# A helical minibinder against HlyU

The target is the transcriptional activator HlyU, or possibly one domain of it. Its site combines a largely hydrophobic N-terminal helix with a patch of strands and loops carrying both charged and nonpolar side chains.

Target sequence: MALGKLFGRLFGSSSSGTDKAPSPPDRSQAVEYKGFTIIPAPRPHGSQYLTAALIEKELAGETRTHDLIRADTHASADDAKAFAIQKARQVIDEQGDRLFSAG

The binder has 70 residues and presents two helices to this site.

Starting binder: QPMSEEDKRLELQLLDRYERVQAELTRVVKAAGGKMTEEYNRRVDRIIRENQEIIRQMRALMAKYYPGLQ

Here is the predicted structure of the unmutated complex.
Amino acid sequence: MALGKLFGRLFGSSSSGTDKAPSPPDRSQAVEYKGFTIIPAPRPHGSQYLTAALIEKELAGETRTHDLIRADTHASADDAKAFAIQKARQVIDEQGDRLFSAG
Amino acid sequence: QPMSEEDKRLELQLLDRYERVQAELTRVVKAAGGKMTEEYNRRVDRIIRENQEIIRQMRALMAKYYPGLQ
């Protein structure tokens, strides 16, 4: 669980970008993973983008949702989207349906 | 080379700090409700800087034990 796990959580791609208003979640770029829908939604902050995504799943006829937000920043919205999808998959692998119980 | 006990403790500490930083960011963003006040921006900036410092320390630890990964 040591350096490899930590390393895999923290290192990803990055590039430059500009300051922009928050974007709504982009469902056209949604990714399906283990029955979850991952919808990238990078959040502008200064000249960078915070890692963010909406994670959804249909459970018992209801759509459950979870906001994934990380302090990792990226210079472009595209890099932030890619990183958010990678992180969402990791969280889904670790927590499964329990990610909806935490709120 | 095998990881020293001191460095193993540091790794666990950095993992714990990293998760706490993400939890704090989530609380700050949710409490703001889309309002990006000066207070909000200062708090998020501080959180980002703490996250960057954690990553710097993690990179230093990785470089010590995996020198080809710089």

Every structure and effect reported here comes from computer modelling of the interface, not from measurement. Each variant is built on the incumbent, the best design so far, and compared with it.

## The binder's tail and second helix

For L69F, in the binder's C-terminal loop, the model expects binding to hold. Leucine and phenylalanine both rest against target F7, so the ring apparently adds little. The starting design remains the incumbent.

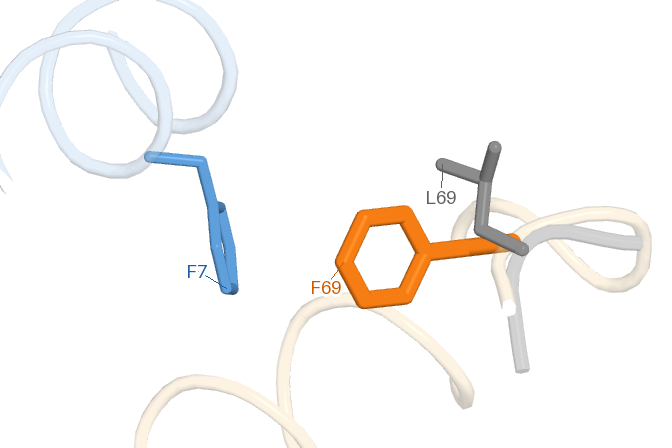
L69F beside target F7, with the old side chain gray, the new one orange and target residues blue, as in all close-ups. Only one of the repeated predictions is pictured each time, with dashes for its possible hydrogen bonds; some don't hold up in repeat predictions, and the text doesn't count them.

If I48K and L61M, both in helix 2, are tested together, they should come out far behind the incumbent. I48 ordinarily nestles against target H45, L50 and T73, while L61 touches target L3. The variant has no reliable pose. Burying a lysine charge could be costly, but the swaps cannot be separated, and neither is kept.

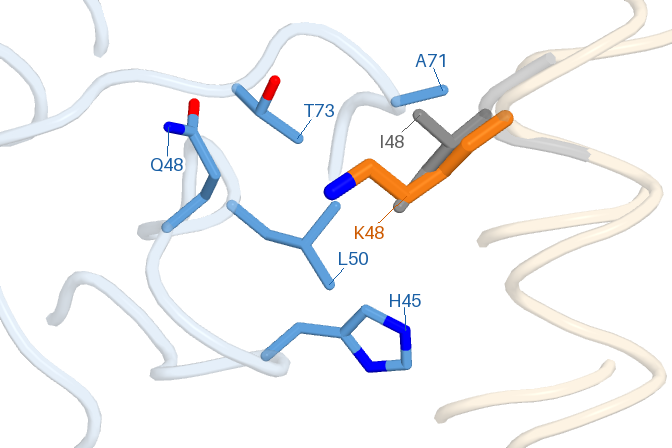
I48K laid onto the earlier design's pose, with target H45, Q48, L50, A71 and T73.

## Around the target's arginines and N-terminus

Pairing M3V, in the N-terminal loop, with Y18D, in helix 1, increases predicted affinity. Valine keeps methionine's contact with target L3. Y18 lay against target L10 and hydrogen-bonded to D72; aspartate instead forms salt bridges with target R9 and R70. Binder L15, M58 and R59 also gain contacts along the target helix. An acid between two arginines is an attractive explanation, though M3V may contribute. Both swaps carry forward.

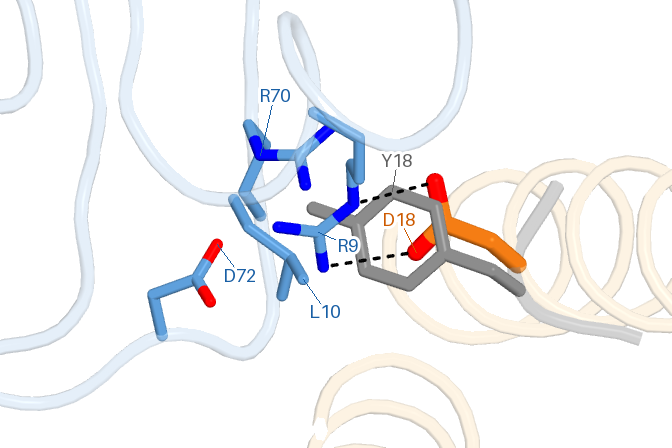
Y18D with target R9, L10, R70 and D72.

For N51S, in helix 2, the model expects binding to fall. Asparagine sits against target A71 and hydrogen-bonds to D72. Serine only grazes A71 and loses that bond, probably because it is too short. N51 stays.

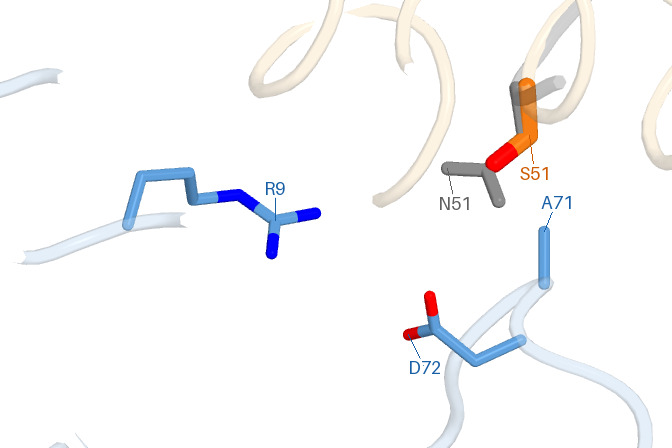
N51S with target R9, A71 and D72.

The helix 2 pair V44L and I55M is predicted to land far behind the incumbent. Position 44 still meets target H45, and position 55 still meets target R9. Farther off, binder V29 loses target R43, and binder K30 loses its salt bridge to target D67. The bulkier or longer side chains may disturb how the binder sits, but neither can be blamed individually. Both are dropped.

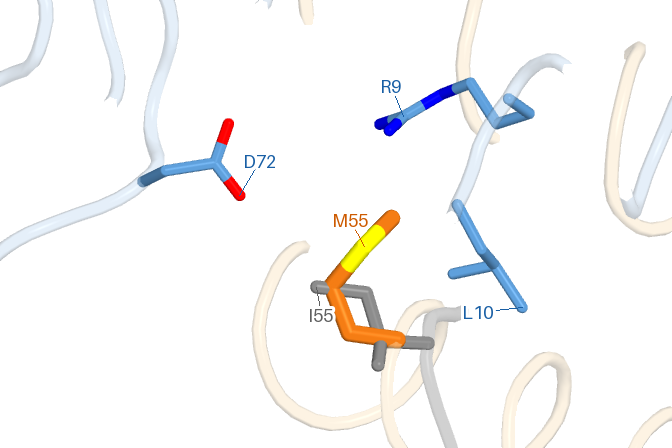
I55M with target R9, L10 and D72.

With V3A in the binder's N-terminal loop, predicted affinity increases. Alanine still reaches target L3, and binder E11 gains a hydrogen bond to the backbone of target K5. A smaller side chain may let the start of the target helix settle closer. This variant becomes the incumbent.

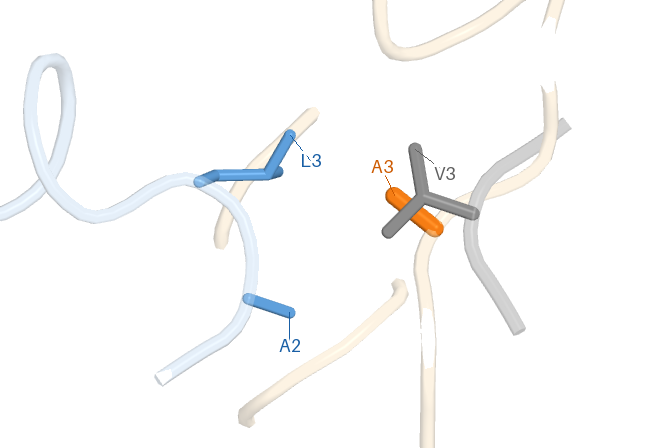
V3A beside target A2 and L3.

## The binder's two aspartates at 45 and 7

For D45L, in helix 2, the model expects binding to fall sharply. Aspartate hydrogen-bonds to target H45, whereas leucine merely brushes the ring. The histidine seems to need a polar partner here, and D45 stays.

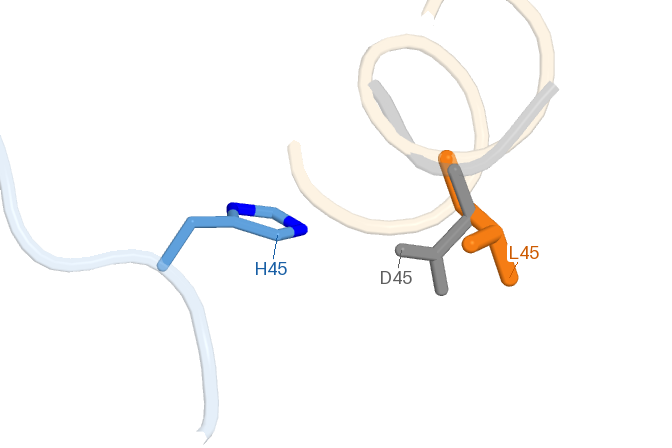
Binder D45L beside target H45.

If D7A, early in helix 1, is tested, it should finish far behind the incumbent. Aspartate hardly touches target L3, and alanine has no persistent target contact. Yet binder A3 and E11 both lose L3, and E11 loses its bond to the target K5 backbone. D7 may help organize this end of the binder, so a residue with little direct contact can still matter. The swap is dropped.

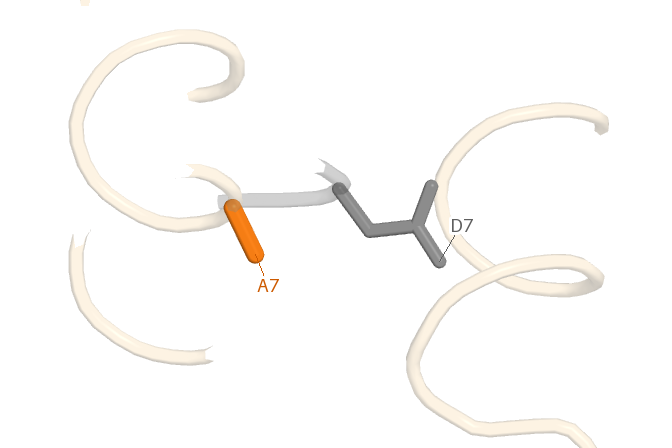
D7A, with no target residue close enough to draw.

## Along the target helix

Combining I55Q in helix 2 with L69F in the tail increases predicted affinity. Isoleucine at 55 only skims target D72 in this incumbent, and glutamine skims both R70 and D72. Position 69 shifts from target F7 and F11 to L10 and F11. Glutamine may better suit its charged surroundings, and L69F alone was neutral earlier. That was on a different background, however, so the credit remains unassigned. Both swaps carry forward.

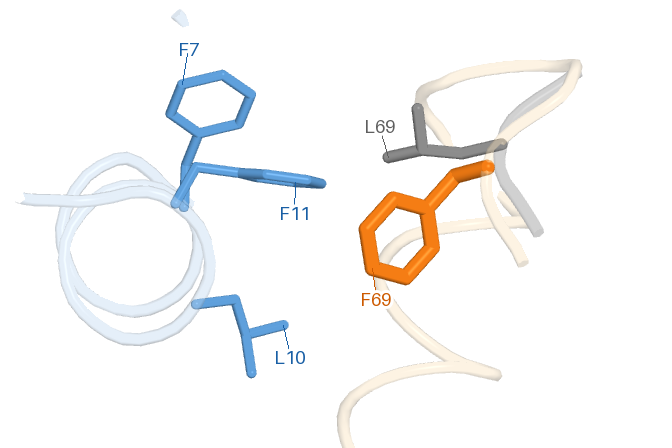
L69F with target F7, L10 and F11.

For L15F in helix 1 with L61Y in helix 2, the model expects a steep fall in binding. L15 lies against target K5, L6 and R9, and L61 against target L3 and L6. Neither aromatic replacement holds a stable contact. The pose moves, and binder A3 and E11 lose their hold on target L3. The rings together are probably too bulky for this spot, and both leucines stay.

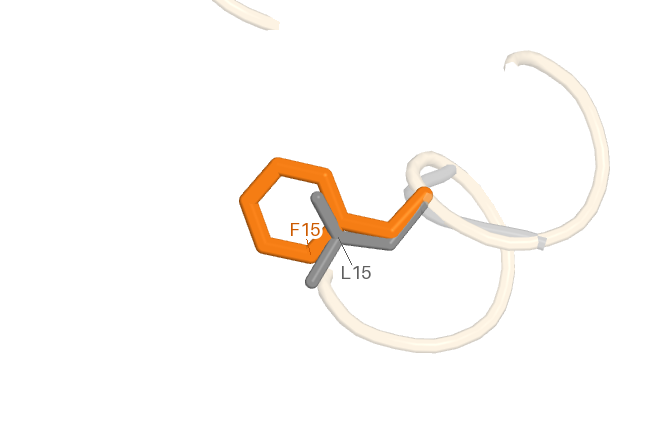
L15F, with the old binder laid onto the new pose and no target residue close enough to draw.

If D18E, in helix 1, is tested, it should trail the incumbent. Glutamate keeps both salt bridges to target R9 and R70, but binder L15 loses target L6. The extra methylene may alter the spacing between the helices, which suggests that reach matters as well as charge. D18 stays.

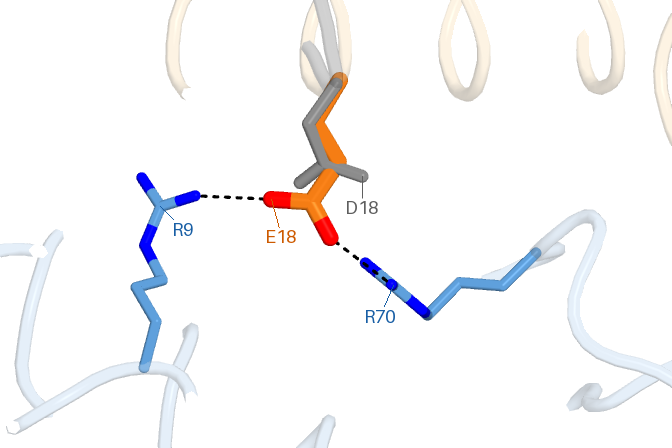
D18E with target R9 and R70.

With F69E in the tail, predicted affinity matches the incumbent's. Phenylalanine touches target L10 and F11, while glutamate lies against F7 and F11. Tolerating a charge beside these rings suggests a flexible, partly exposed position. The incumbent keeps F69.

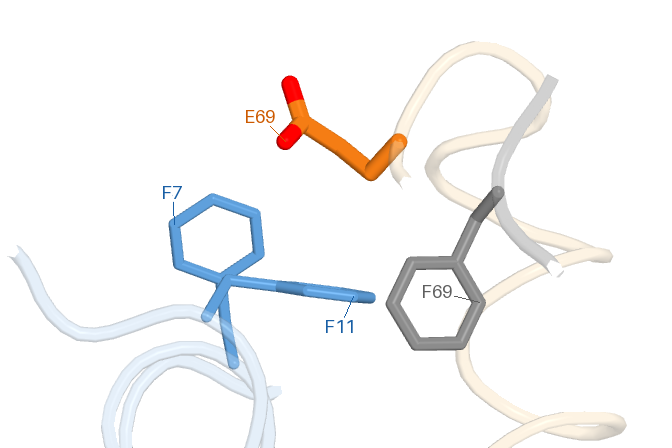
F69E beside target F7 and F11, with the old binder laid onto the new pose.

## Between the target's helix and strands

For L15E with Q22Y, both in helix 1, the model expects binding to drop sharply. Glutamate retains target K5 and R9 but gives up hydrophobic L6. Q22 lay against target R70 and hydrogen-bonded to the A71 backbone; tyrosine instead bonds to target H66 and spreads over L68, I69 and R70. Binder M58, R59 and F69 gain contacts, but E11 loses its bond to the target L6 backbone, V29 loses target R43 and K30 loses target D67. The new contacts apparently fail to replace the old. Either swap could be responsible, and neither is kept.

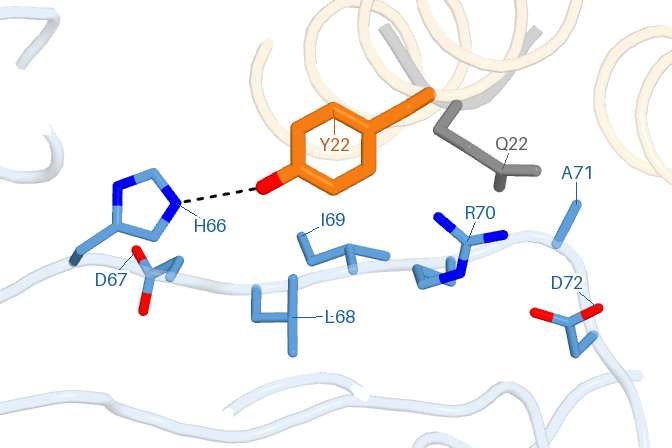
Q22Y with target H66, L68, I69, R70 and A71.

The helix 2 pair D45L and M62L is predicted to come out behind the incumbent. Position 45 again forfeits its hydrogen bond to target H45. M62 spans target L3, L6, F7 and L10, whereas leucine reaches only F7 and L10. Binder E11 also loses its bonds to the target K5 and L6 backbone, and Y65 loses target A2. The earlier D45L result makes that swap a suspect, but the effect of M62L is not isolated. Both are dropped.

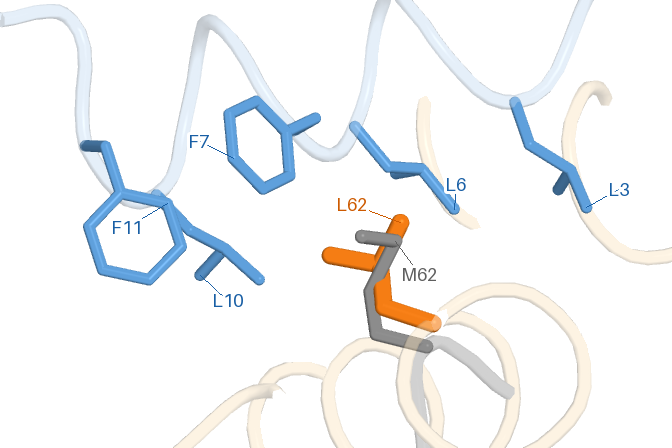
M62L with target L3, L6, F7, L10 and F11.

With M62V alone, predicted affinity is level with the incumbent's. Valine gives up target L3 but keeps L6, F7 and L10, while binder Y65 loses target A2 and F69 loses L10. A smaller hydrophobic residue seems sufficient here, though the incumbent retains M62.

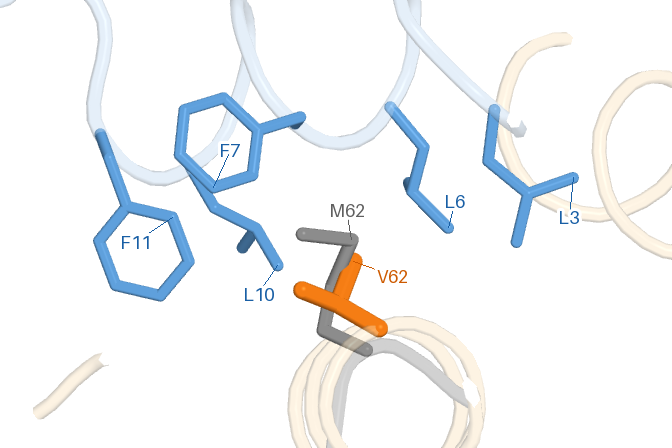
M62V with target L3, L6, F7, L10 and F11.

## The target's A71–D72 loop

For N51D, in helix 2, the model expects binding to fall steeply. In this incumbent, asparagine hydrogen-bonds to both the target A71 backbone and D72. Aspartate still touches A71, but it cannot donate those bonds and places a negative charge beside D72. Binder L15 and L61 also lose target L6. Lost bonding and repulsion probably act together, and N51 stays.

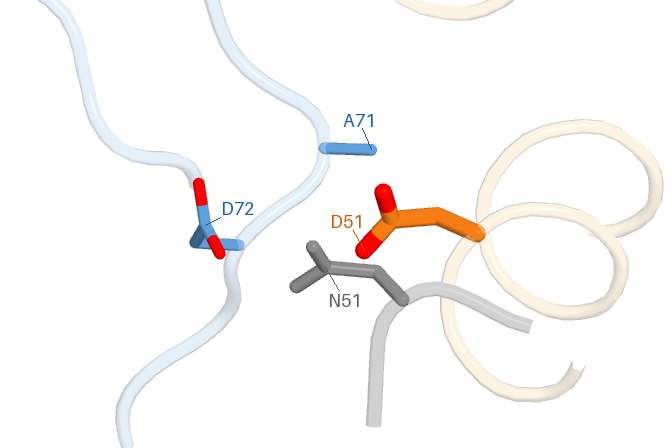
N51D beside target A71 and D72.

If N51D is tested with the tail swap F69V, the pair should come out far behind the incumbent. D51 again crowds target D72 with a like charge. Valine keeps target F11 but loses L10, and binder Y65 loses target A2. N51D alone is enough for a large predicted loss, so this says little about F69V. Neither is kept.

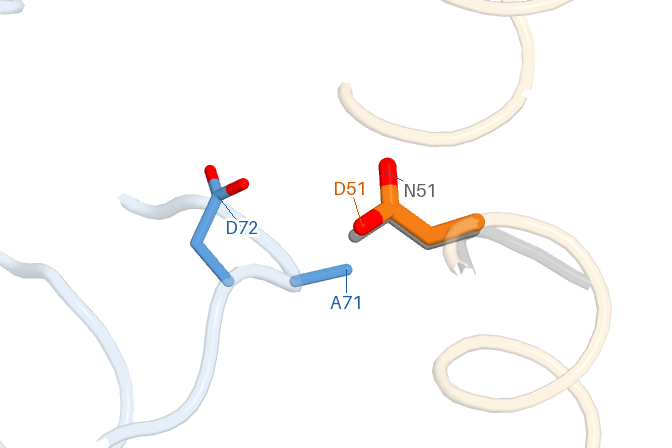
N51D in the double variant, beside target A71 and D72.

## What the target wants

The best design is the I55Q and L69F incumbent, which differs from the start by M3A, Y18D, I55Q and L69F. It has a confidently modelled interface and is predicted to bind far better than the starting design.

Final binder: QPASEEDKRLELQLLDRDERVQAELTRVVKAAGGKMTEEYNRRVDRIIRENQEIQRQMRALMAKYYPGFQ

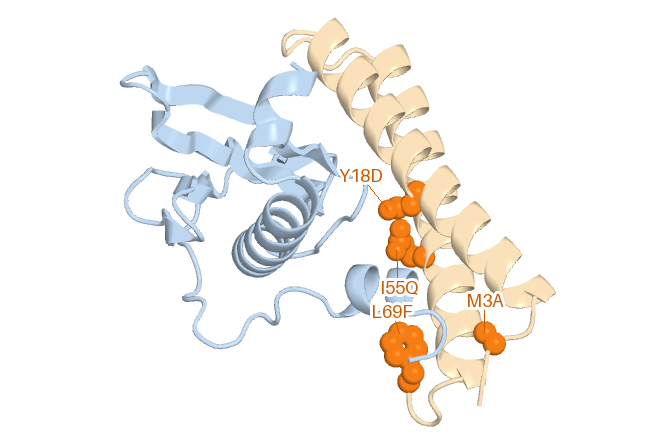
The final complex, with the target pale blue, the binder pale orange and side chains that differ from the start as orange spheres.

Against the target's N-terminal helix, the predictions favor a nonpolar surface of modest bulk. Binder L15, M58, L61 and M62 cover target L6 and its neighbors, with valine tolerated at 62. A small residue suits binder position 3, and E11 bonds to the target backbone, apparently supported by D7. Position 69 is permissive.

Around the strands and loop, they favor precisely placed polar groups. These are aspartate rather than glutamate at binder 18 for target R9 and R70, asparagine at 51 for target A71 and D72, and aspartate at 45 for target H45. Binder Q22, L25, V29, K30, V44 and I48 complete this face, though none was varied alone.

The predictions argue against an acid or a short serine at binder 51, leucine at 45 and alanine at 7. Lysine at 48, tyrosine at 22, glutamate at 15, aromatics at 15 and 61, and the V44L and I55M combination also deserve caution, although their predicted losses come only from paired swaps.